# Swaps in an antibody Fv against ribosomal protein uS12m

The target is the small ribosomal subunit protein uS12m from Ditrysia, and the binder is an antibody Fv.

Target sequence: MASLAQMHRTGPHIKKRKSRNPLNGNPFAKGVVLKTVIKKPKKPNSANRKCVLVRLSNGKEMVAYIPGIGHNLQEHNVVLVRVGRLKDCPGVKLKCVRGKHDLSHVIKQKA

Starting design: VH: QVQLQESGPGLVAPSQSLSITCTVSGFSLTNYAVNWVRQPPGKGLEWLGMIYDDDEKNYNSALKSRLSISKDNSKSQVFLKMNSLHTDDTARYYCARLNEFGFDYWGQGTTLTVSS VL: DIVLTQSPASLSASVGETVTITCRASGNIRGSLAWYQQKQGKSPQLLVYSASKLADGVPSRFSGSGSGTQYSLKINSLQPEDFGSYYCQHAFNNKYTFGGGTKLEIK

Predicted structure:
Amino acid sequence: MASLAQMHRTGPHIKKRKSRNPLNGNPFAKGVVLKTVIKKPKKPNSANRKCVLVRLSNGKEMVAYIPGIGHNLQEHNVVLVRVGRLKDCPGVKLKCVRGKHDLSHVIKQKA
Amino acid sequence: QVQLQESGPGLVAPSQSLSITCTVSGFSLTNYAVNWVRQPPGKGLEWLGMIYDDDEKNYNSALKSRLSISKDNSKSQVFLKMNSLHTDDTARYYCARLNEFGFDYWGQGTTLTVSS
Amino acid sequence: DIVLTQSPASLSASVGETVTITCRASGNIRGSLAWYQQKQGKSPQLLVYSASKLADGVPSRFSGSGSGTQYSLKINSLQPEDFGSYYCQHAFNNKYTFGGGTKLEIK
């Protein structure tokens, strides 16, 4: 169903499109972890991607990828996310930022 | 510094329409969702709906057919419209900002009375 | 839609007492529950989010707990400024439903 915004032109040369920026122009957003999820990339035999479903400050629920090895995120932890699409995983448009809030830096071998 | 303030007509006859404006300051409507909540006299809170930063909307299922929420980002205003008013719609109407934790800032509310 | 049922509907207690208010969800909301305080004639204020985490500026005498379908708000050592109404709210699946409220009267 087309949104009402798609029916209103804003200029003579521009077709109005819904923004592809999941943070609506912001470089970062805070999010609360709703659950941990595993995303399977399109490529066969590629490693699964560890992600979280987060509720962002804008009220939307989105999946964010956890870059790097290892994490201890649990439901209701707080993360910082940035725009970062996983090309191989449809629907993953955000990445968590290590070292912020409840997501620690990547650590070697030690808790 | 974050503020929300509701303004509306105060008194409206049954079967007419309500239009309430929420004017915000201290934050951008392009960064936060805004919610509408009402409270009939002596009763509890009822969530009405919300508008997201990108103009997507979500409504209370029971009221969806009568509600319309919109906004003007450049004027920092969010609008609530409700059609086919009944006396049961008499309430104090609030707007509130949503963050990742909950409704962190609320307006003072504006009273709507629906009476013949 | 998930319905929240609060109990008790009203409660009287003295300054210095400890009280507990409960909120039951009609389905598992996985801890996506907030508590709000509304003093007479005022707008609600967020007290607790994610079932157990205090919002900024909320005194430590408030605490939230619960999981699944059962949640509670505990107020230790009641103060005169704590009287008013308390509401739980779920935020599960982008629905923001409130409980029916609990009126706390200070004797």

All structures and binding effects here are computed, not measured. Binder residues carry H: (heavy chain) or L: (light chain), target residues have no prefix, and numbering is sequential along each chain.

The starting design sits across several target strands and their neighbouring loops. CDR-H1 hydrogen-bonds to N24 and N26, while CDR-H2 covers N58 to K60 and forms salt bridges with K18 and K60. In CDR-H3, H:E100 pairs with K30 and H:F101 rests on V32 and V78. The light chain engages R55, E75 and H76. Each round is compared with the incumbent, the best design so far.

## Round 1: H:N31S/H:D53K

H:N31S/H:D53K is predicted to weaken binding greatly. In the incumbent, H:N31 of CDR-H1 hydrogen-bonds to N26, and H:D53 of CDR-H2 lies against N24 and bonds to N58. The variant cannot be placed reliably. Serine may fall short of N26, and lysine brings positive charge toward an already basic target, but their effects cannot be separated.

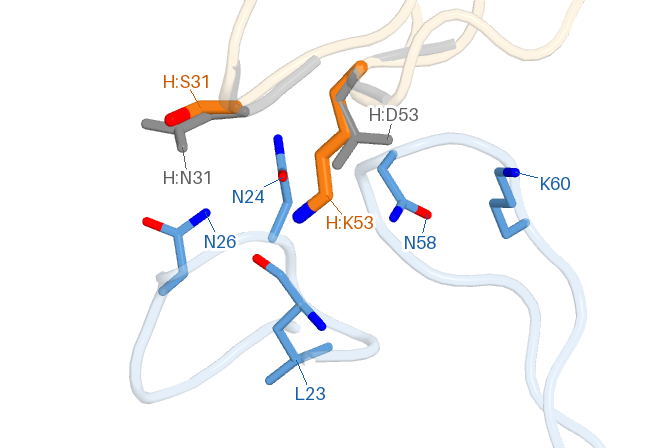
H:D53K and H:N31S, overlaid on the earlier pose near N24, N26, N58 and K60, with old side chains gray, new ones orange and target residues blue. Here and below, any dashes link polar atoms that lie close in one sampled model; the text goes by what most predictions agree on, which may be fewer bonds.

## Round 2: H:E100D

A large loss of binding is predicted for H:E100D. The CDR-H3 glutamate lies along K30, V32 and S57 and forms a salt bridge with K30; with aspartate, the pose becomes uncertain. Since the charge is unchanged, the shorter reach is the likely problem.

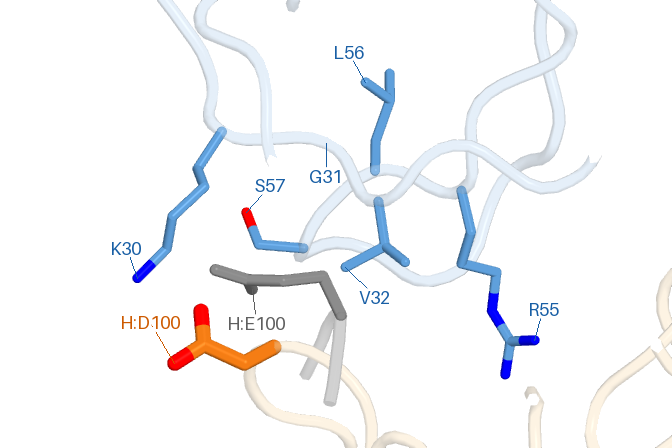
H:E100D beside K30, V32, R55 and S57.

## Round 3: H:Y32H/L:S32L

H:Y32H/L:S32L leaves predicted binding about the same. In CDR-H1, histidine only grazes the S57 loop, as tyrosine did. In CDR-L1, leucine turns serine's faint touch on L34 into a hydrophobic contact. L:Y96 gains a hydrogen bond to R55 while H:L98 loses its hold on G59, so the changes may cancel.

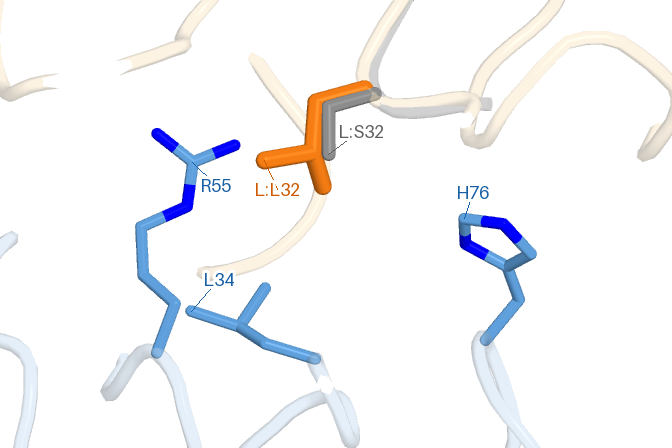
L:S32L with L34, R55 and H76.

## Round 4: H:D53F/H:E100R

With H:D53F/H:E100R, binding is predicted to weaken sharply. No dependable pose emerges. Phenylalanine cannot make aspartate's side-chain hydrogen bond to N58, and arginine puts a positive charge where glutamate paired with K30. Either could account for the loss.

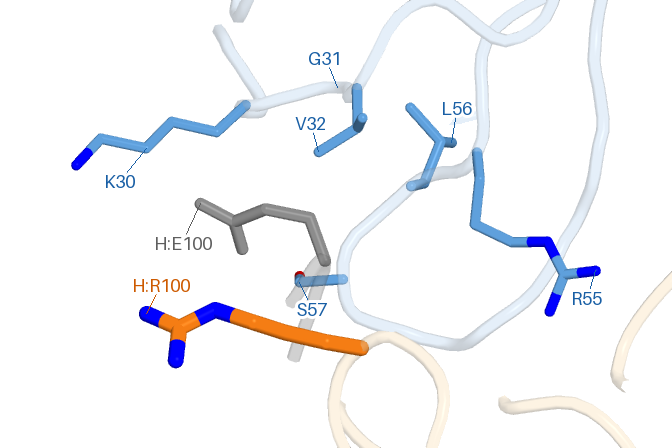
H:E100R near K30, V32 and R55.

## Round 5: L:K53L/L:N94K

L:K53L/L:N94K has little net effect on predicted binding. In CDR-L2, lysine's hydrogen bond to the H76 backbone gives way to a glancing leucine contact. In CDR-L3, asparagine only brushed G59 and E61, whereas lysine settles against the acidic E61, which may offset that loss.

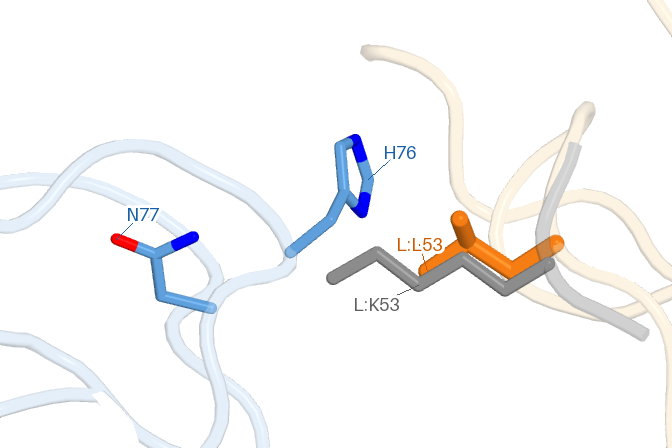
L:K53L beside H76 and N77.

## Round 6: L:K53L

On its own, L:K53L is predicted to weaken binding. Leucine has no side-chain donor for the H76 backbone, and the pose is now unreliable. This suggests that the lysine's bond is useful and that L:N94K compensated in round 5.

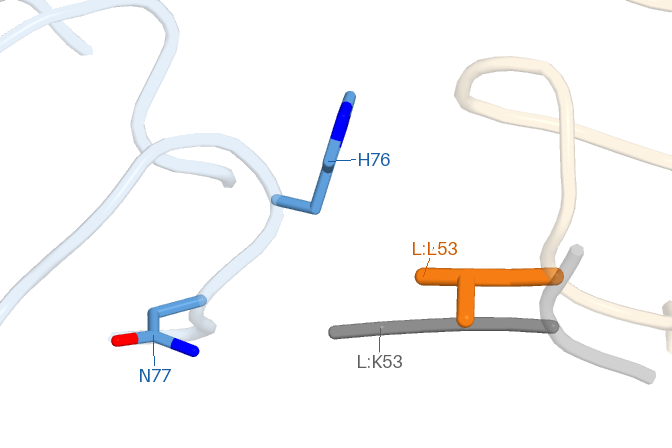
L:K53L with H76 and N77.

## Round 7: L:G31T/L:A91Y

Predicted binding holds steady with L:G31T/L:A91Y. Threonine in CDR-L1 hydrogen-bonds to H76, which glycine scarcely reached, but L:R30 and L:K53 lose their bonds to that residue. In CDR-L3, tyrosine leans on R55 without alanine's backbone hydrogen bond to it. The pair appears to trade contacts evenly.

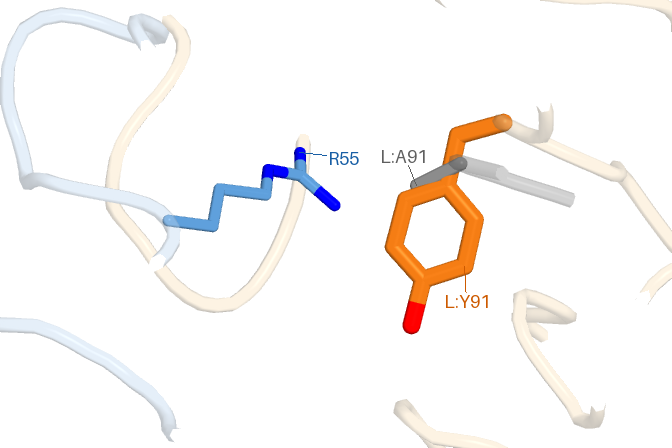
L:A91Y next to R55.

## Round 8: H:T30I/H:D54N

H:T30I/H:D54N is predicted to weaken binding. H:T30 of CDR-H1 bonds to N24 through its backbone, and H:D54 of CDR-H2 forms a salt bridge with K60. The variant's placement is uncertain. Neutral asparagine cannot keep that charge pair, a plausible cause, though isoleucine may also disturb its loop.

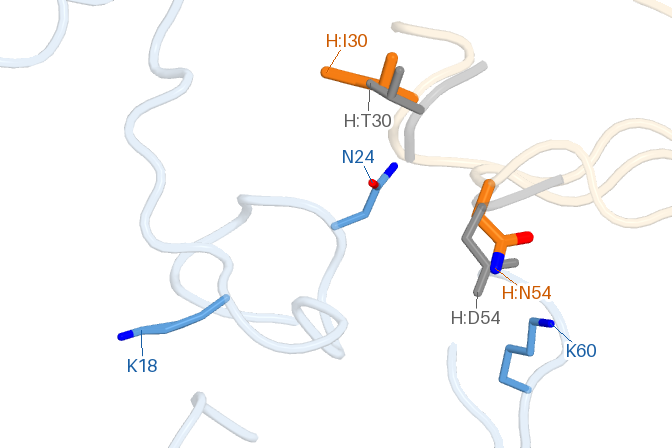
H:D54N and H:T30I with K18, N24 and K60.

## Round 9: L:S50A

Weaker binding is predicted for L:S50A. The CDR-L2 serine touches H76 and hydrogen-bonds to it, while the alanine variant finds no trustworthy pose. Only a hydroxyl is removed, so that bond probably matters.

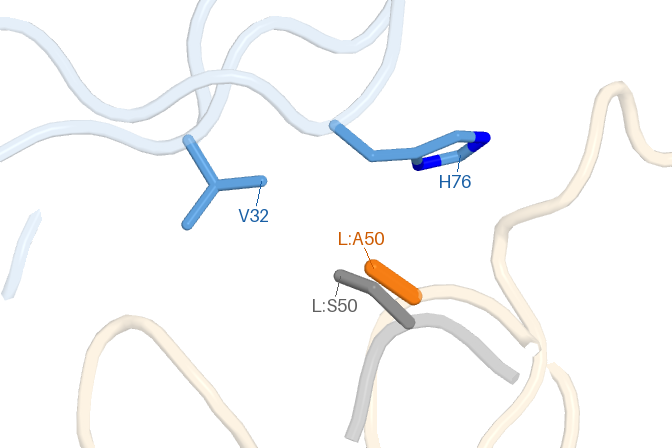
L:S50A near V32 and H76.

## Round 10: L:A91L

L:A91L is predicted to strengthen binding. Leucine keeps the backbone hydrogen bond to R55 and adds side-chain contact with it. Arginine has a hydrocarbon stem beneath its charged tip, which likely suits a nonpolar neighbour larger than alanine. This variant becomes the incumbent.

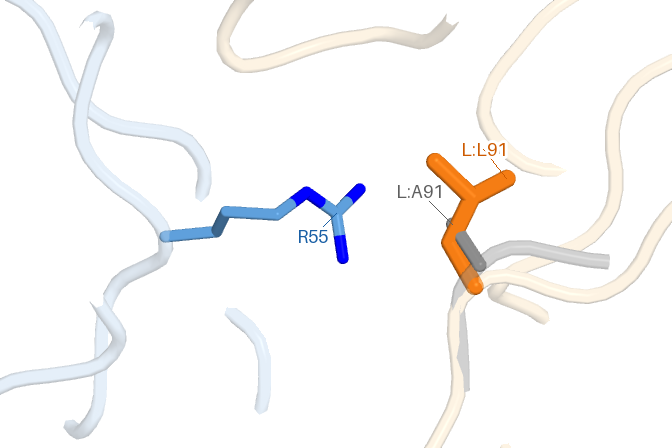
L:A91L next to R55.

## Round 11: H:E100T/L:L91P

H:E100T/L:L91P is predicted to weaken binding severely. In the incumbent, both residues bond to R55 through the backbone, and H:E100 still pairs with K30. The variant has no credible placement. Threonine is short, echoing round 2, and proline restricts the CDR-L3 backbone while removing leucine's bulk; both may contribute.

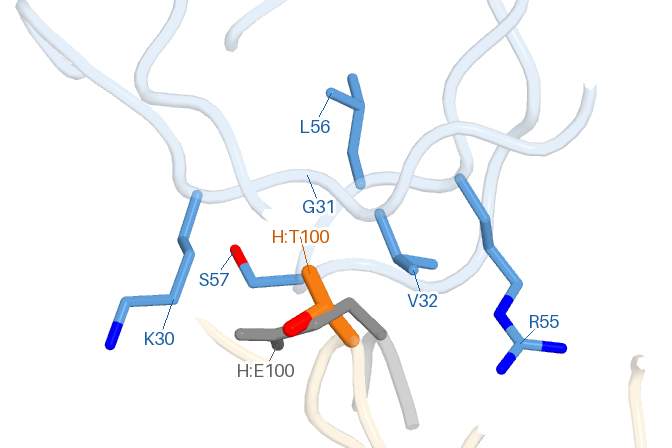
H:E100T with K30, V32, R55 and S57.

## Round 12: H:N31Y/L:S32N

Binding is predicted to strengthen with H:N31Y/L:S32N. Where asparagine bonded to N26, tyrosine spreads over N26, A29 and S57, hydrogen-bonds to the K30 backbone and makes a main-chain bond with N58. Its neighbours H:Y32 and H:A33 also engage S57. On the light chain, asparagine bonds to R55, which serine hardly reached.

H:L98 loosens from G59 and L:R30 from K35, and H:E100 trades its close fit against S57 for a backbone bond. The broader CDR-H1 footprint and new R55 bond plausibly outweigh these losses, though neither swap is isolated. Both carry forward.

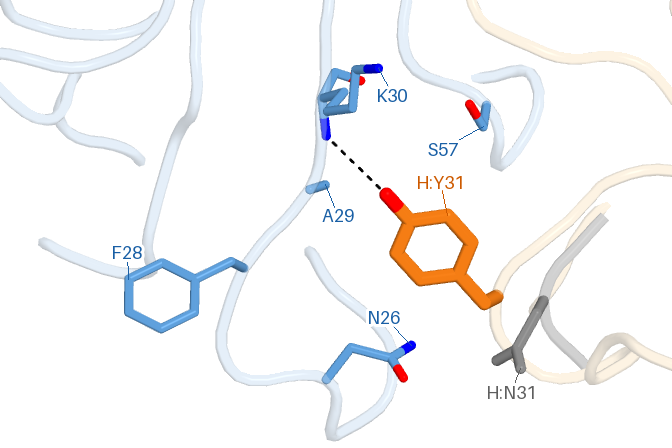
H:N31Y among N26, F28, A29, K30 and S57.

## Round 13: H:Y52N/L:L91F

H:Y52N/L:L91F produces no clear change in predicted binding. Tyrosine in CDR-H2 covered G59 and K60, which asparagine only skims, but H:M50 now meets G59 and may fill in. Phenylalanine stays against R55 without leucine's backbone bond, and H:E100 loses contact with V32. The contacts do not fully explain why these losses cost so little.

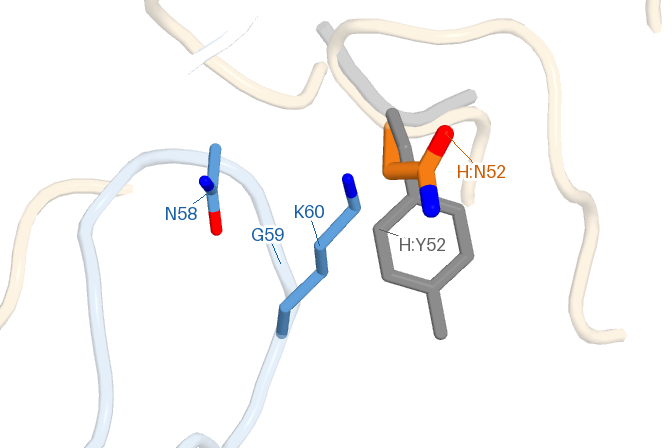
H:Y52N beside N58, G59 and K60.

## Round 14: H:L98W/L:Y96R

H:L98W/L:Y96R is predicted to strengthen binding. Both old side chains made only marginal contact. Tryptophan in CDR-H3 now lies against R55, S57 and G59 and hydrogen-bonds to the L56 backbone, while arginine in CDR-L3 bonds to the G59 backbone. Long side chains bearing donors seem well suited to reaching this stretch of main chain, although the credit cannot be divided.

Nearby, H:Y31 bonds to S57, H:E100 meets L56, and the L:N94 backbone bonds to E61. H:E100 loses its bonds to S57, and L:L91 its backbone bond to R55. Both swaps enter the incumbent.

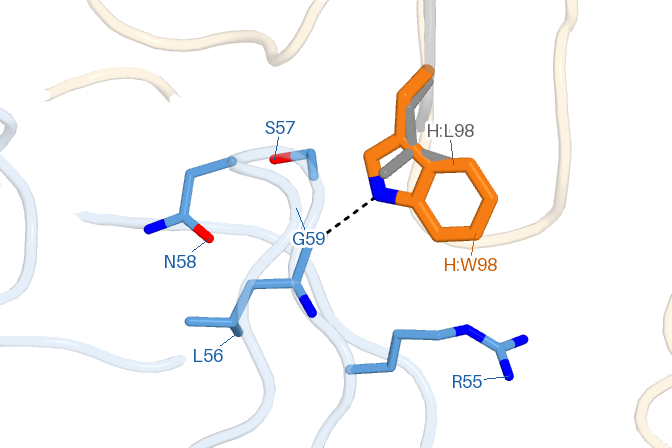
H:L98W along R55 to G59.

## Round 15: H:Y31S/H:E56W

The prediction for H:Y31S/H:E56W is much weaker binding. Serine makes no lasting contact, giving up tyrosine's hold on N26, A29, K30 and S57. In CDR-H2, H:E56 pairs with K60 in the incumbent, and tryptophan merely rests against that lysine. H:D53 also loosens from N24. The lost ring and the lost salt bridge are both likely contributors.

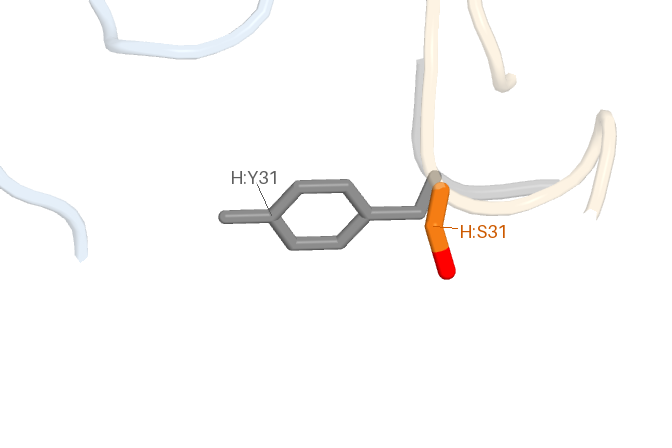
H:Y31S, with the old binder overlaid on the new pose and no target residue near enough to draw.

## Round 16: H:E100M

H:E100M leaves predicted binding essentially unchanged. Methionine loses the K30 salt bridge but keeps the contacts with K30, G31, V32 and L56 and the backbone bond to R55, and it adds S57. H:E56 gains contact with K18, while L:N94 loses its bond to E61. Together with round 2, this suggests that reach and fit matter more here than negative charge. The incumbent keeps glutamate.

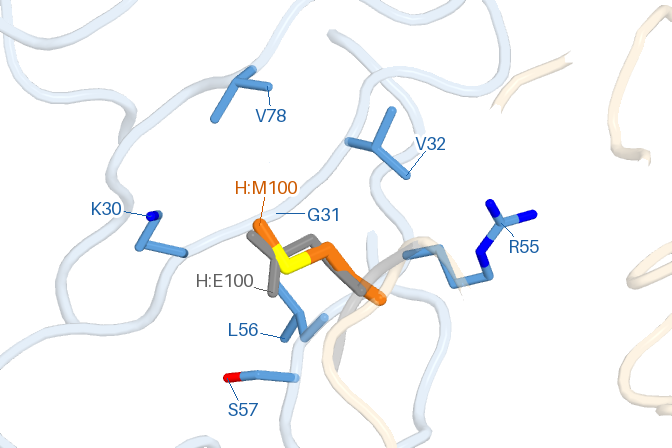
H:E100M among K30, G31, V32, R55, L56 and S57.

## The final design

The best design is the round 14 variant, carrying H:N31Y/H:L98W/L:S32N/L:A91L/L:Y96R. It is predicted to bind far more strongly than the starting design, with a confidently modelled interface.

Final design: VH: QVQLQESGPGLVAPSQSLSITCTVSGFSLTYYAVNWVRQPPGKGLEWLGMIYDDDEKNYNSALKSRLSISKDNSKSQVFLKMNSLHTDDTARYYCARWNEFGFDYWGQGTTLTVSS VL: DIVLTQSPASLSASVGETVTITCRASGNIRGNLAWYQQKQGKSPQLLVYSASKLADGVPSRFSGSGSGTQYSLKINSLQPEDFGSYYCQHLFNNKRTFGGGTKLEIK

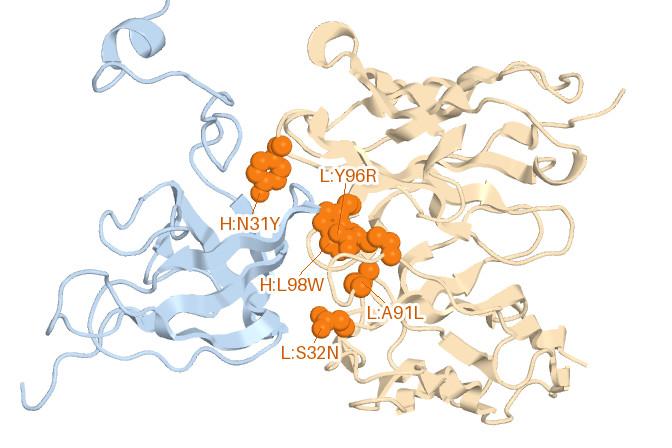
The whole final complex, with the target pale blue, the binder pale orange and side chains that differ from the start as orange spheres.

## What the target wants

At the centre, the predictions favor covering R55 to G59 with large side chains and hydrogen bonds. H:W98 and L:R96 reach the backbone there, and H:Y31 spans from S57 to N26 and K30, though all were introduced in paired swaps. R55 suits a polar partner at L:32 and a nonpolar one at L:91, where leucine gives the only isolated gain and aromatics appear tolerated.

Along K30 to V32, they favor a long, unbranched side chain at H:100, either glutamate or methionine, beside H:F101 on V32 and V78. At the edges, they favor keeping H:D53 against N24 and N58, the acidic H:D54 and H:E56 near K60, and the hydrogen bonds from L:S50 and L:K53 to H76.

The clearest changes to avoid are shortening H:100 and removing the polar groups of L:S50 or L:K53. On evidence from paired swaps only, the predictions also disfavor serine at H:31, lysine or phenylalanine at H:53, arginine at H:100, proline at L:91, and loss of the acids facing K60.